Side-chain replacements in a minibinder against MT2650

A phenylalanine on a helix of MT2650, an uncharacterized protein of Mycobacterium tuberculosis, offers its ring to a 93-residue minibinder. Leucines extend this nonpolar surface, and arginines flank it. The structures and binding effects described here all come from a model, and none has been tested in an assay.

Target sequence: MYPCERVGLSFTETAPYLFRNTVDLAITPEQLFEVLADPQAWPRWATVITKVTWTSPEPFGAGTTRIVEMRGGIVGDEEFISWEPFTRMAFRFNECSTRAVGAFAEDYRVQAIPGGCRLTWTMAQKLAGPARPALFVFRPLLNLALRRFLRNLRRYTDARFAAAQQS

Starting binder: GEAELLRRLARLSRQYAAVSPKTFAQAAIVKKLNRRRQRAVDRGASDGEIEEIDAELEPLNALLDHYVDVLAELIFIIMRTFAEIDDERRRAQ

Predicted structure:
Amino acid sequence: MYPCERVGLSFTETAPYLFRNTVDLAITPEQLFEVLADPQAWPRWATVITKVTWTSPEPFGAGTTRIVEMRGGIVGDEEFISWEPFTRMAFRFNECSTRAVGAFAEDYRVQAIPGGCRLTWTMAQKLAGPARPALFVFRPLLNLALRRFLRNLRRYTDARFAAAQQS
Amino acid sequence: GEAELLRRLARLSRQYAAVSPKTFAQAAIVKKLNRRRQRAVDRGASDGEIEEIDAELEPLNALLDHYVDVLAELIFIIMRTFAEIDDERRRAQ
Repeated sequence: MYPCERVGLSFTETAPYLFRNTVDLAITPEQLFEVLADPQAWPRWATVITKVTWTSPEPFGAGTTRIVEMRGGIVGDEEFISWEPFTRMAFRFNECSTRAVGAFAEDYRVQAIPGGCRLTWTMAQKLAGPARPALFVFRPLLNLALRRFLRNLRRYTDARFAAAQQS
Repeated sequence: GEAELLRRLARLSRQYAAVSPKTFAQAAIVKKLNRRRQRAVDRGASDGEIEEIDAELEPLNALLDHYVDVLAELIFIIMRTFAEIDDERRRAQ
């Protein structure tokens, strides 16, 4: 594991590479936060993720930590820099299994709307080493993958909460 | 060594270039249909009309997802190859 720059919330606006995408979900903000706190849910929608392990006890908040294992043997050690039920959560990498990631953060903003909620997902990155120019070339593909993950999230949450919505 | 890793990057880059035009052509088709869906929602189209558009989108998204999976696998290997090059250079210092 290699150290990452320990960025704050401002990095989700100032990072060299920002990816911002939205999805409307037919679940409440409270139900969405139930999904985001569930380690077994993450691989079901963000399919690059293979395992999530919370390394801090509940209740969750700023300073809560977790380990995220991903395809390709990539591992991130994450610390939450915001956990605001039921409107926002954000985290950064403190460490990563590759030196190619200099800084990484994600920001999830949740807005109640008629019929459910709107999630705005920002992914912020700064690469290091010889891989730096590659992200410029791969940006459009990464954005397609992030949009797919949000379609997965909609499908997953529709299925998971269908019975609850009818009761 | 580094020379082998650079040859691997060149091969992977050619494989990426072979698939990426198909991927973004498919993404454009999906984007156009998503815009049609959004216009239908905005004008208050029936649930039946929306469902017909969604049925048309389903196989188009499936093909796009397949192409994205192929390219994502190439990117994972490319990024790992960059990490190996970085390691080789650090050992040579």

The ring is target Phe138, initially covered by Tyr16 from the binder's first helix and Ile75 and Ile78 from its second. The second helix reaches from target Arg148 and Arg151 at one end to Pro130 and Arg99 at the other. Each mutant is made from, and compared with, the incumbent, the best design so far.

1. Binder Asn61 to His with Phe82 to Met lowers predicted affinity. His61 adds a hydrogen bond to target Arg151, but further along the second helix Met82 keeps only Ala134 of the target's Pro130, Ala131 and Ala134 patch. The salt bridge from binder Asp87 to target Arg99 also disappears. Either replacement could be responsible, and the start remains the incumbent.

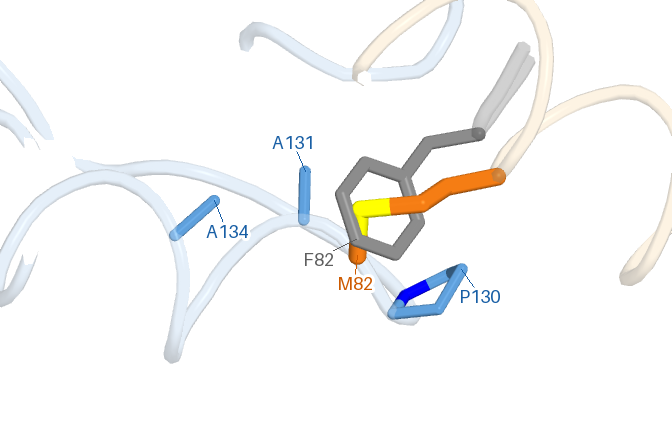
Binder Phe82 to Met, with the old side chain gray, the new one orange, and target Pro130, Ala131 and Ala134 blue. These views use one predicted model apiece and draw its polar contacts as dashes; the description keeps to bonds found in a majority of the models.

2. Binder Asp69 to Trp, Met79 to Phe, Arg80 to Thr and Arg90 to Gln together leave predicted affinity about the same. Trp69 trades a salt bridge with target Arg148 for packing against Thr47, Arg71 and Phe149. Phe79 reaches target Phe138, and Gln90 removes a positive charge near target Arg99. Gains and losses may cancel, and none of these replacements is kept.

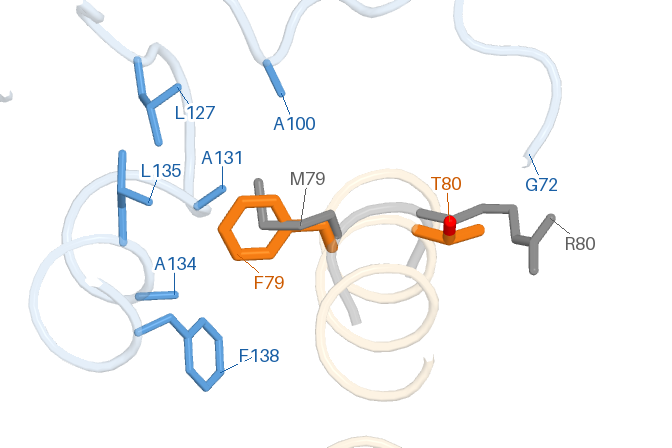
Binder Met79 to Phe and Arg80 to Thr, with target Gly72, Ala131, Ala134, Leu135 and Phe138.

3. With binder Ala72 to Val alone, the modelled interface deteriorates. Alanine only grazes target Leu141, and valine adds no more than a brush with Ala145, while binder Phe76 loses target Arg71. Valine's branched beta carbon suits helices poorly and may impose a cost with little packing in return. Alanine stays.

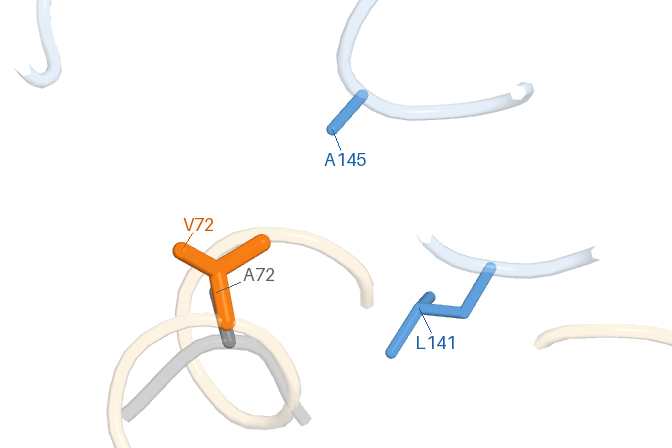
Binder Ala72 to Val beside target Leu141 and Ala145.

4. The mutant combining binder Tyr16 to Phe, Leu64 to Ala, Asp86 to Met and Arg89 to Leu has much lower predicted affinity. Phe16 keeps target Phe138 and adds Leu141, and Met86 still meets target Pro130. However, the binder shifts, separating its Phe24 from target Leu144 and its Asn61 from target Arg151. The shift may matter more than any local change, and the set is discarded.

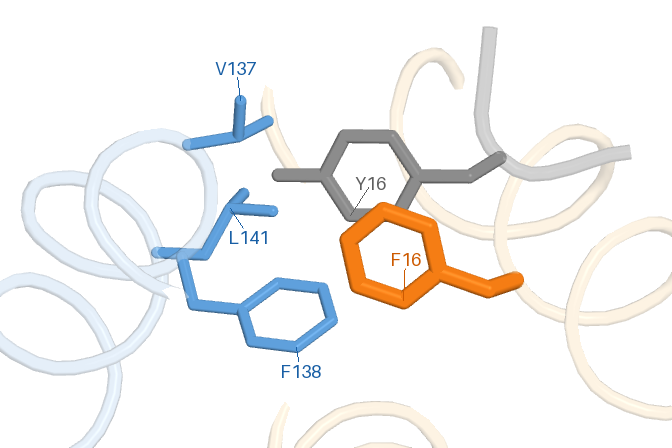
Binder Tyr16 to Phe near target Val137, Phe138 and Leu141.

5. Binder Ile75 to Met with Phe82 to Val increases predicted affinity. The longer, flexible Met75 retains target Phe138 and Leu141 and extends to Leu142. Val82 nearly leaves the target's Pro130 patch, but binder Met79 now lies against target Ala134 and Phe138, and binder Tyr16 gains target Leu141. Fuller coverage of the central helix plausibly outweighs the loss. This mutant becomes the incumbent.

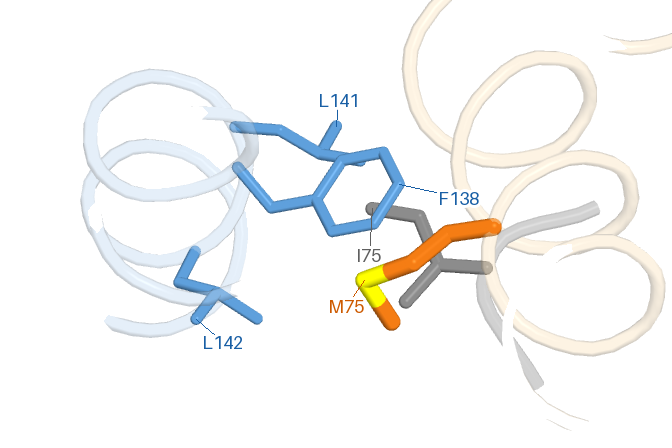
Binder Ile75 to Met with target Phe138, Leu141 and Leu142.

6. After binder Met79 to Ile, predicted affinity is essentially unchanged. Isoleucine keeps target Phe138 and exchanges Ala134 for Leu135, while binder Met75 loses target Leu142. The position appears to accept nonpolar side chains of different shapes, and Met79 is retained.

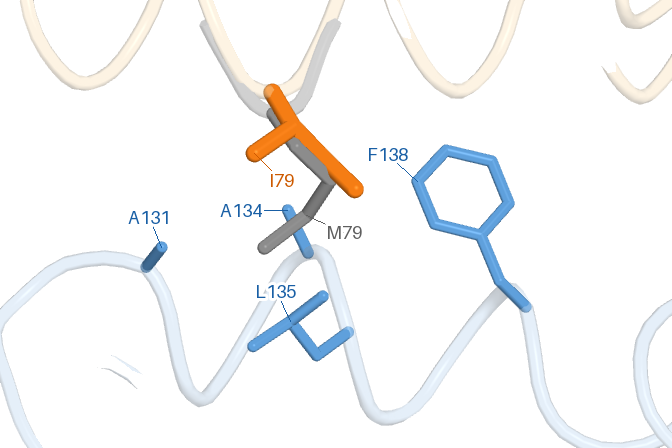
Binder Met79 to Ile among target Ala131, Ala134, Leu135 and Phe138.

7. With binder Met75 to Ile, Ile77 to Lys, Val82 to Phe and Ala83 to Gly, the modelled interface improves. Positions 75 and 82 regain their starting residues, Ile75 keeping target Leu142 and Phe82 recovering the Pro130 patch. Lys77 meets target Gly72, where isoleucine had no lasting contact, and Gly83 skims the target loop from Thr98 to Ala100. The binder repositions, perhaps helped by glycine's small size, and its Asn61 and Asp69 form hydrogen bonds to target Arg148 and Thr47, respectively. No replacement can be credited alone, and all four pass into the new incumbent.

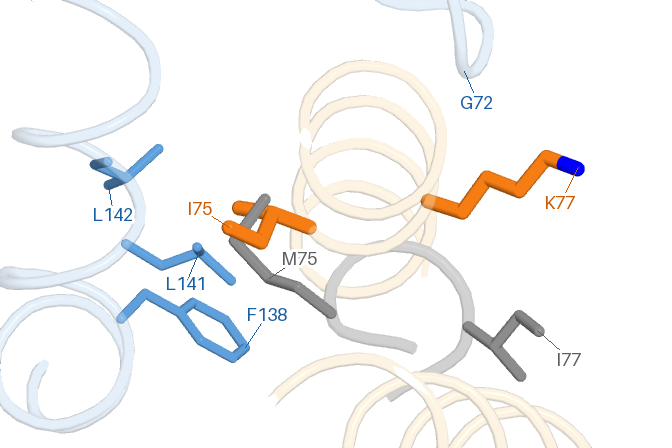
Binder Met75 to Ile and Ile77 to Lys, with target Gly72, Phe138, Leu141 and Leu142.

8. Binder Ile75 to Tyr with Asp87 to Ala makes little difference to predicted affinity. Tyr75 holds target Phe138 and Leu142 but loses Leu141. Ala87 gives up a hydrogen bond to target Tyr2 and a salt bridge to Arg99. A new salt bridge from binder Glu58 to target Arg155 may partly compensate. The incumbent stands.

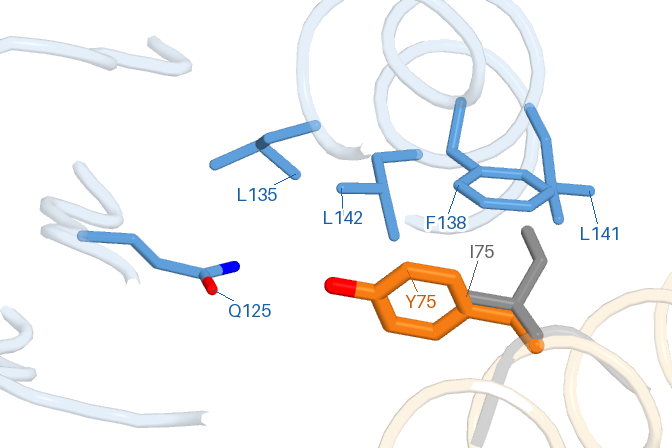
Binder Ile75 to Tyr with target Gln125, Leu135, Phe138, Leu141 and Leu142.

9. For binder Phe76 to Tyr with Asp86 to Tyr, predicted affinity stays about level. Tyr76 keeps target Val48, Met70 and Ile74 but loses Arg71, while Tyr86 adds target Ala128 and Gly129 to aspartate's contacts with Arg99 and Pro130. The extra loop coverage may be offset by a lost hydrogen bond from binder Arg80 to the backbone of target Gly72. Neither tyrosine is kept.

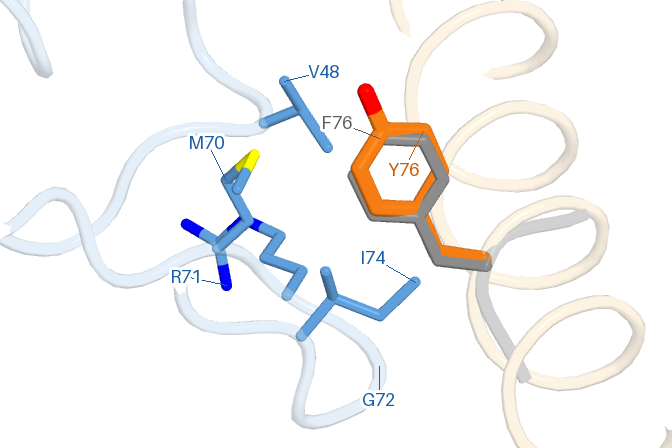
Binder Phe76 to Tyr beside target Val48, Met70, Arg71 and Ile74.

10. Under binder Tyr16 to Phe, Leu71 to Phe, Ile78 to Asp and Met79 to Trp, predicted affinity decreases. Phe16 loses target Leu141, although Phe71 adds target Ala145 and Trp79 makes a backbone hydrogen bond with target Thr98. Asp78 puts a carboxylate against target Phe138 in place of a hydrocarbon. Stripping water from that charge is a likely cost, though it is not tested alone. The mutant is set aside.

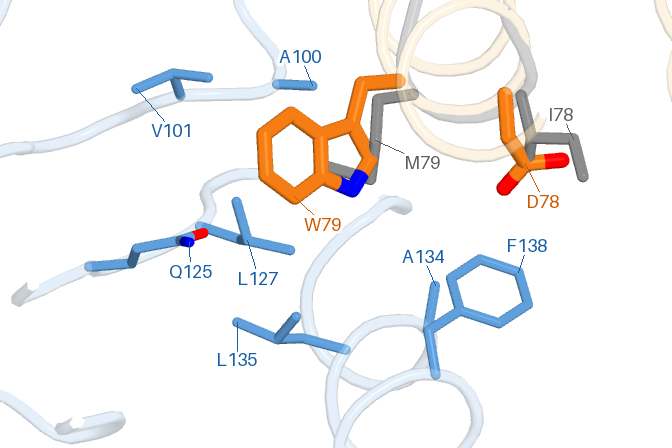
Binder Met79 to Trp and Ile78 to Asp, with target Val101, Gln125, Leu127 and Phe138.

11. Binder Leu64 to Trp with Arg80 to Ser causes the modelled interface to deteriorate sharply. Trp64 adds target Leu144 to leucine's contact with Arg148, but binder Asn61 loses its hydrogen bond to that arginine, and binder Asp65 its salt bridge to target Arg151. The bulky indole may disturb this polar network. Ser80 also forfeits the hydrogen bond to the backbone of target Gly72. Both replacements are dropped.

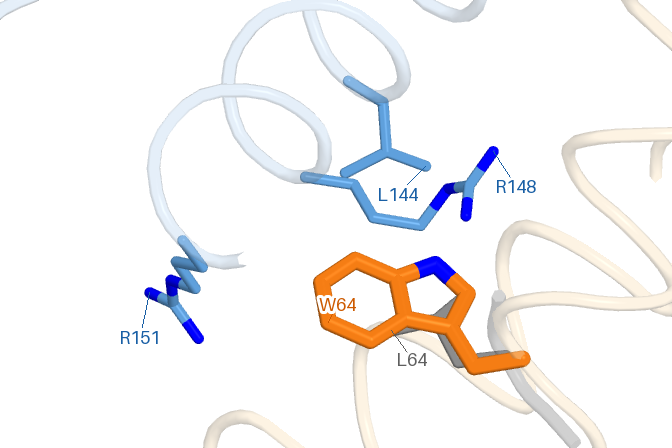
Binder Leu64 to Trp near target Leu144, Arg148 and Arg151.

12. Binder Phe76 to Asn gives slightly higher predicted affinity. The phenyl ring rests against target Val48, Met70, Arg71 and Ile74, whereas asparagine forms a hydrogen bond to the backbone of target Arg71 and touches Gly72 and Ile74. Loops often leave backbone groups available for bonding, which may explain why a small amide can make up for the lost ring. Asn76 joins the incumbent.

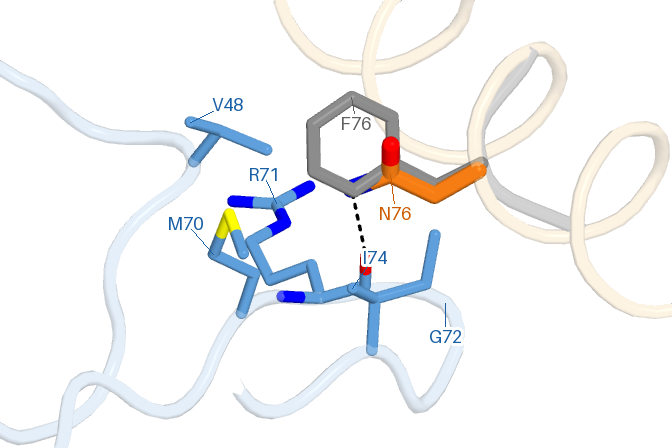
Binder Phe76 to Asn with target Val48, Met70, Arg71, Gly72 and Ile74.

13. Binder Ala72 to Leu with Phe82 to Leu leaves the modelled interface no better or worse. Leu72 extends beyond alanine's contact with target Val48 to Ala145 and Phe149, while Leu82 keeps target Pro130 and Ala131 but loses Ala134. Packing gained at one site may balance packing lost at the other, and the incumbent is unchanged.

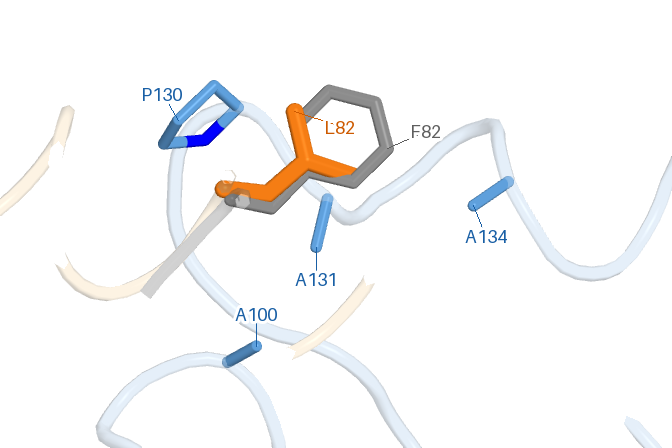
Binder Phe82 to Leu beside target Ala100, Pro130, Ala131 and Ala134.

14. With binder Phe24 to Ile, Ile29 to Ala, Ser46 to Asp and Asp69 to Ala, predicted affinity is lower. On the first helix, Ile24 keeps target Leu141 but loses Pro140, and on the second, Ala69 loses the hydrogen bond to target Thr47. Binder positions 29 and 46 have no persistent target contact, so any effect there is probably indirect. Thinner packing by the first helix may contribute, and nothing is carried forward.

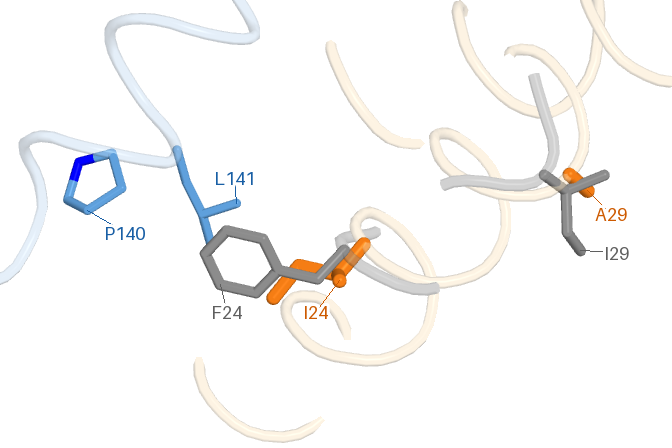
Binder Phe24 to Ile and Ile29 to Ala, with target Pro140 and Leu141.

15. Binder Asp69 to Leu has no clear effect on predicted affinity. The hydrogen bond to target Thr47 gives way to packing against Thr47, Val48 and Arg71. That bond therefore seems dispensable when a side chain supplies other contacts in its place. Asp69 remains.

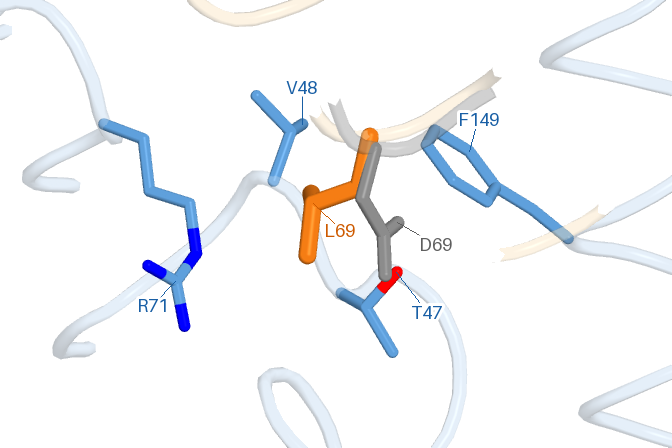
Binder Asp69 to Leu among target Thr47, Val48, Arg71 and Phe149.

16. When binder Asn61 to Trp, Leu64 to Phe, Leu71 to Met and Arg80 to Gln are combined, predicted affinity decreases greatly. Both new rings lie against target Leu144 and Arg148, but position 61 loses its hydrogen bond to Arg148, and binder Asp65 its salt bridge to target Arg151. Met71 gains target Phe138, while Gln80 only brushes target Gly73 and nearby residues. The binder shifts, taking its Tyr16 off target Phe138 and Leu141. As in mutant 11, bulk beside the arginines may be disruptive. The incumbent holds.

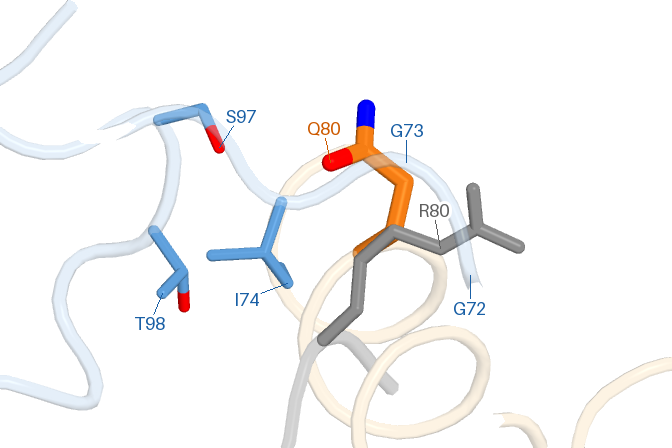
Binder Arg80 to Gln near target Gly72, Gly73, Ile74 and Ser97.

The best design overall is mutant 12. It differs from the start by Phe76 to Asn, Ile77 to Lys and Ala83 to Gly. Its predicted affinity is much higher than that of the start, and its interface is modelled with confidence.

Final binder: GEAELLRRLARLSRQYAAVSPKTFAQAAIVKKLNRRRQRAVDRGASDGEIEEIDAELEPLNALLDHYVDVLAELINKIMRTFGEIDDERRRAQ

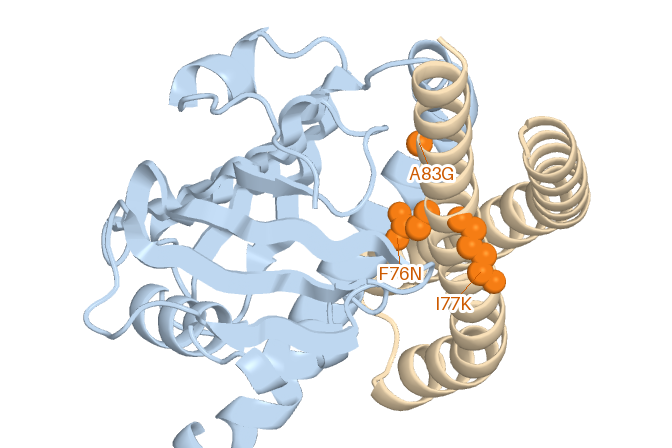
The final complex, with the target pale blue, the binder pale orange and the side chains that differ from the start as orange spheres.

The predictions favor a binder that covers target Phe138 and Leu141 with aromatic and aliphatic side chains, here Tyr16, Phe24, Leu71, Ile75 and Ile78. Nonpolar residues at binder positions 79 and 82 extend this surface toward target Ala131, with some latitude in shape. Beside target Arg148 and Arg151, the preferred binder arrangement is a small amide at 61, leucine at 64 and a carboxylate at 65. Against the target loops, the predictions slightly favor asparagine at binder position 76, and they support Lys77 and Gly83, which are only tested together. Binder position 69 accepts either aspartate or leucine.

The modelled results argue most strongly against disturbing binder Leu64, since every mutant that replaces it fares much worse, although each carries other replacements. With the same caveat, they discourage rings at binder position 61, a charge at 78, and replacement of Tyr16, Phe24 or Leu71. Valine at binder position 72 lowers predicted affinity on its own in the starting design, so alanine is the safer choice there.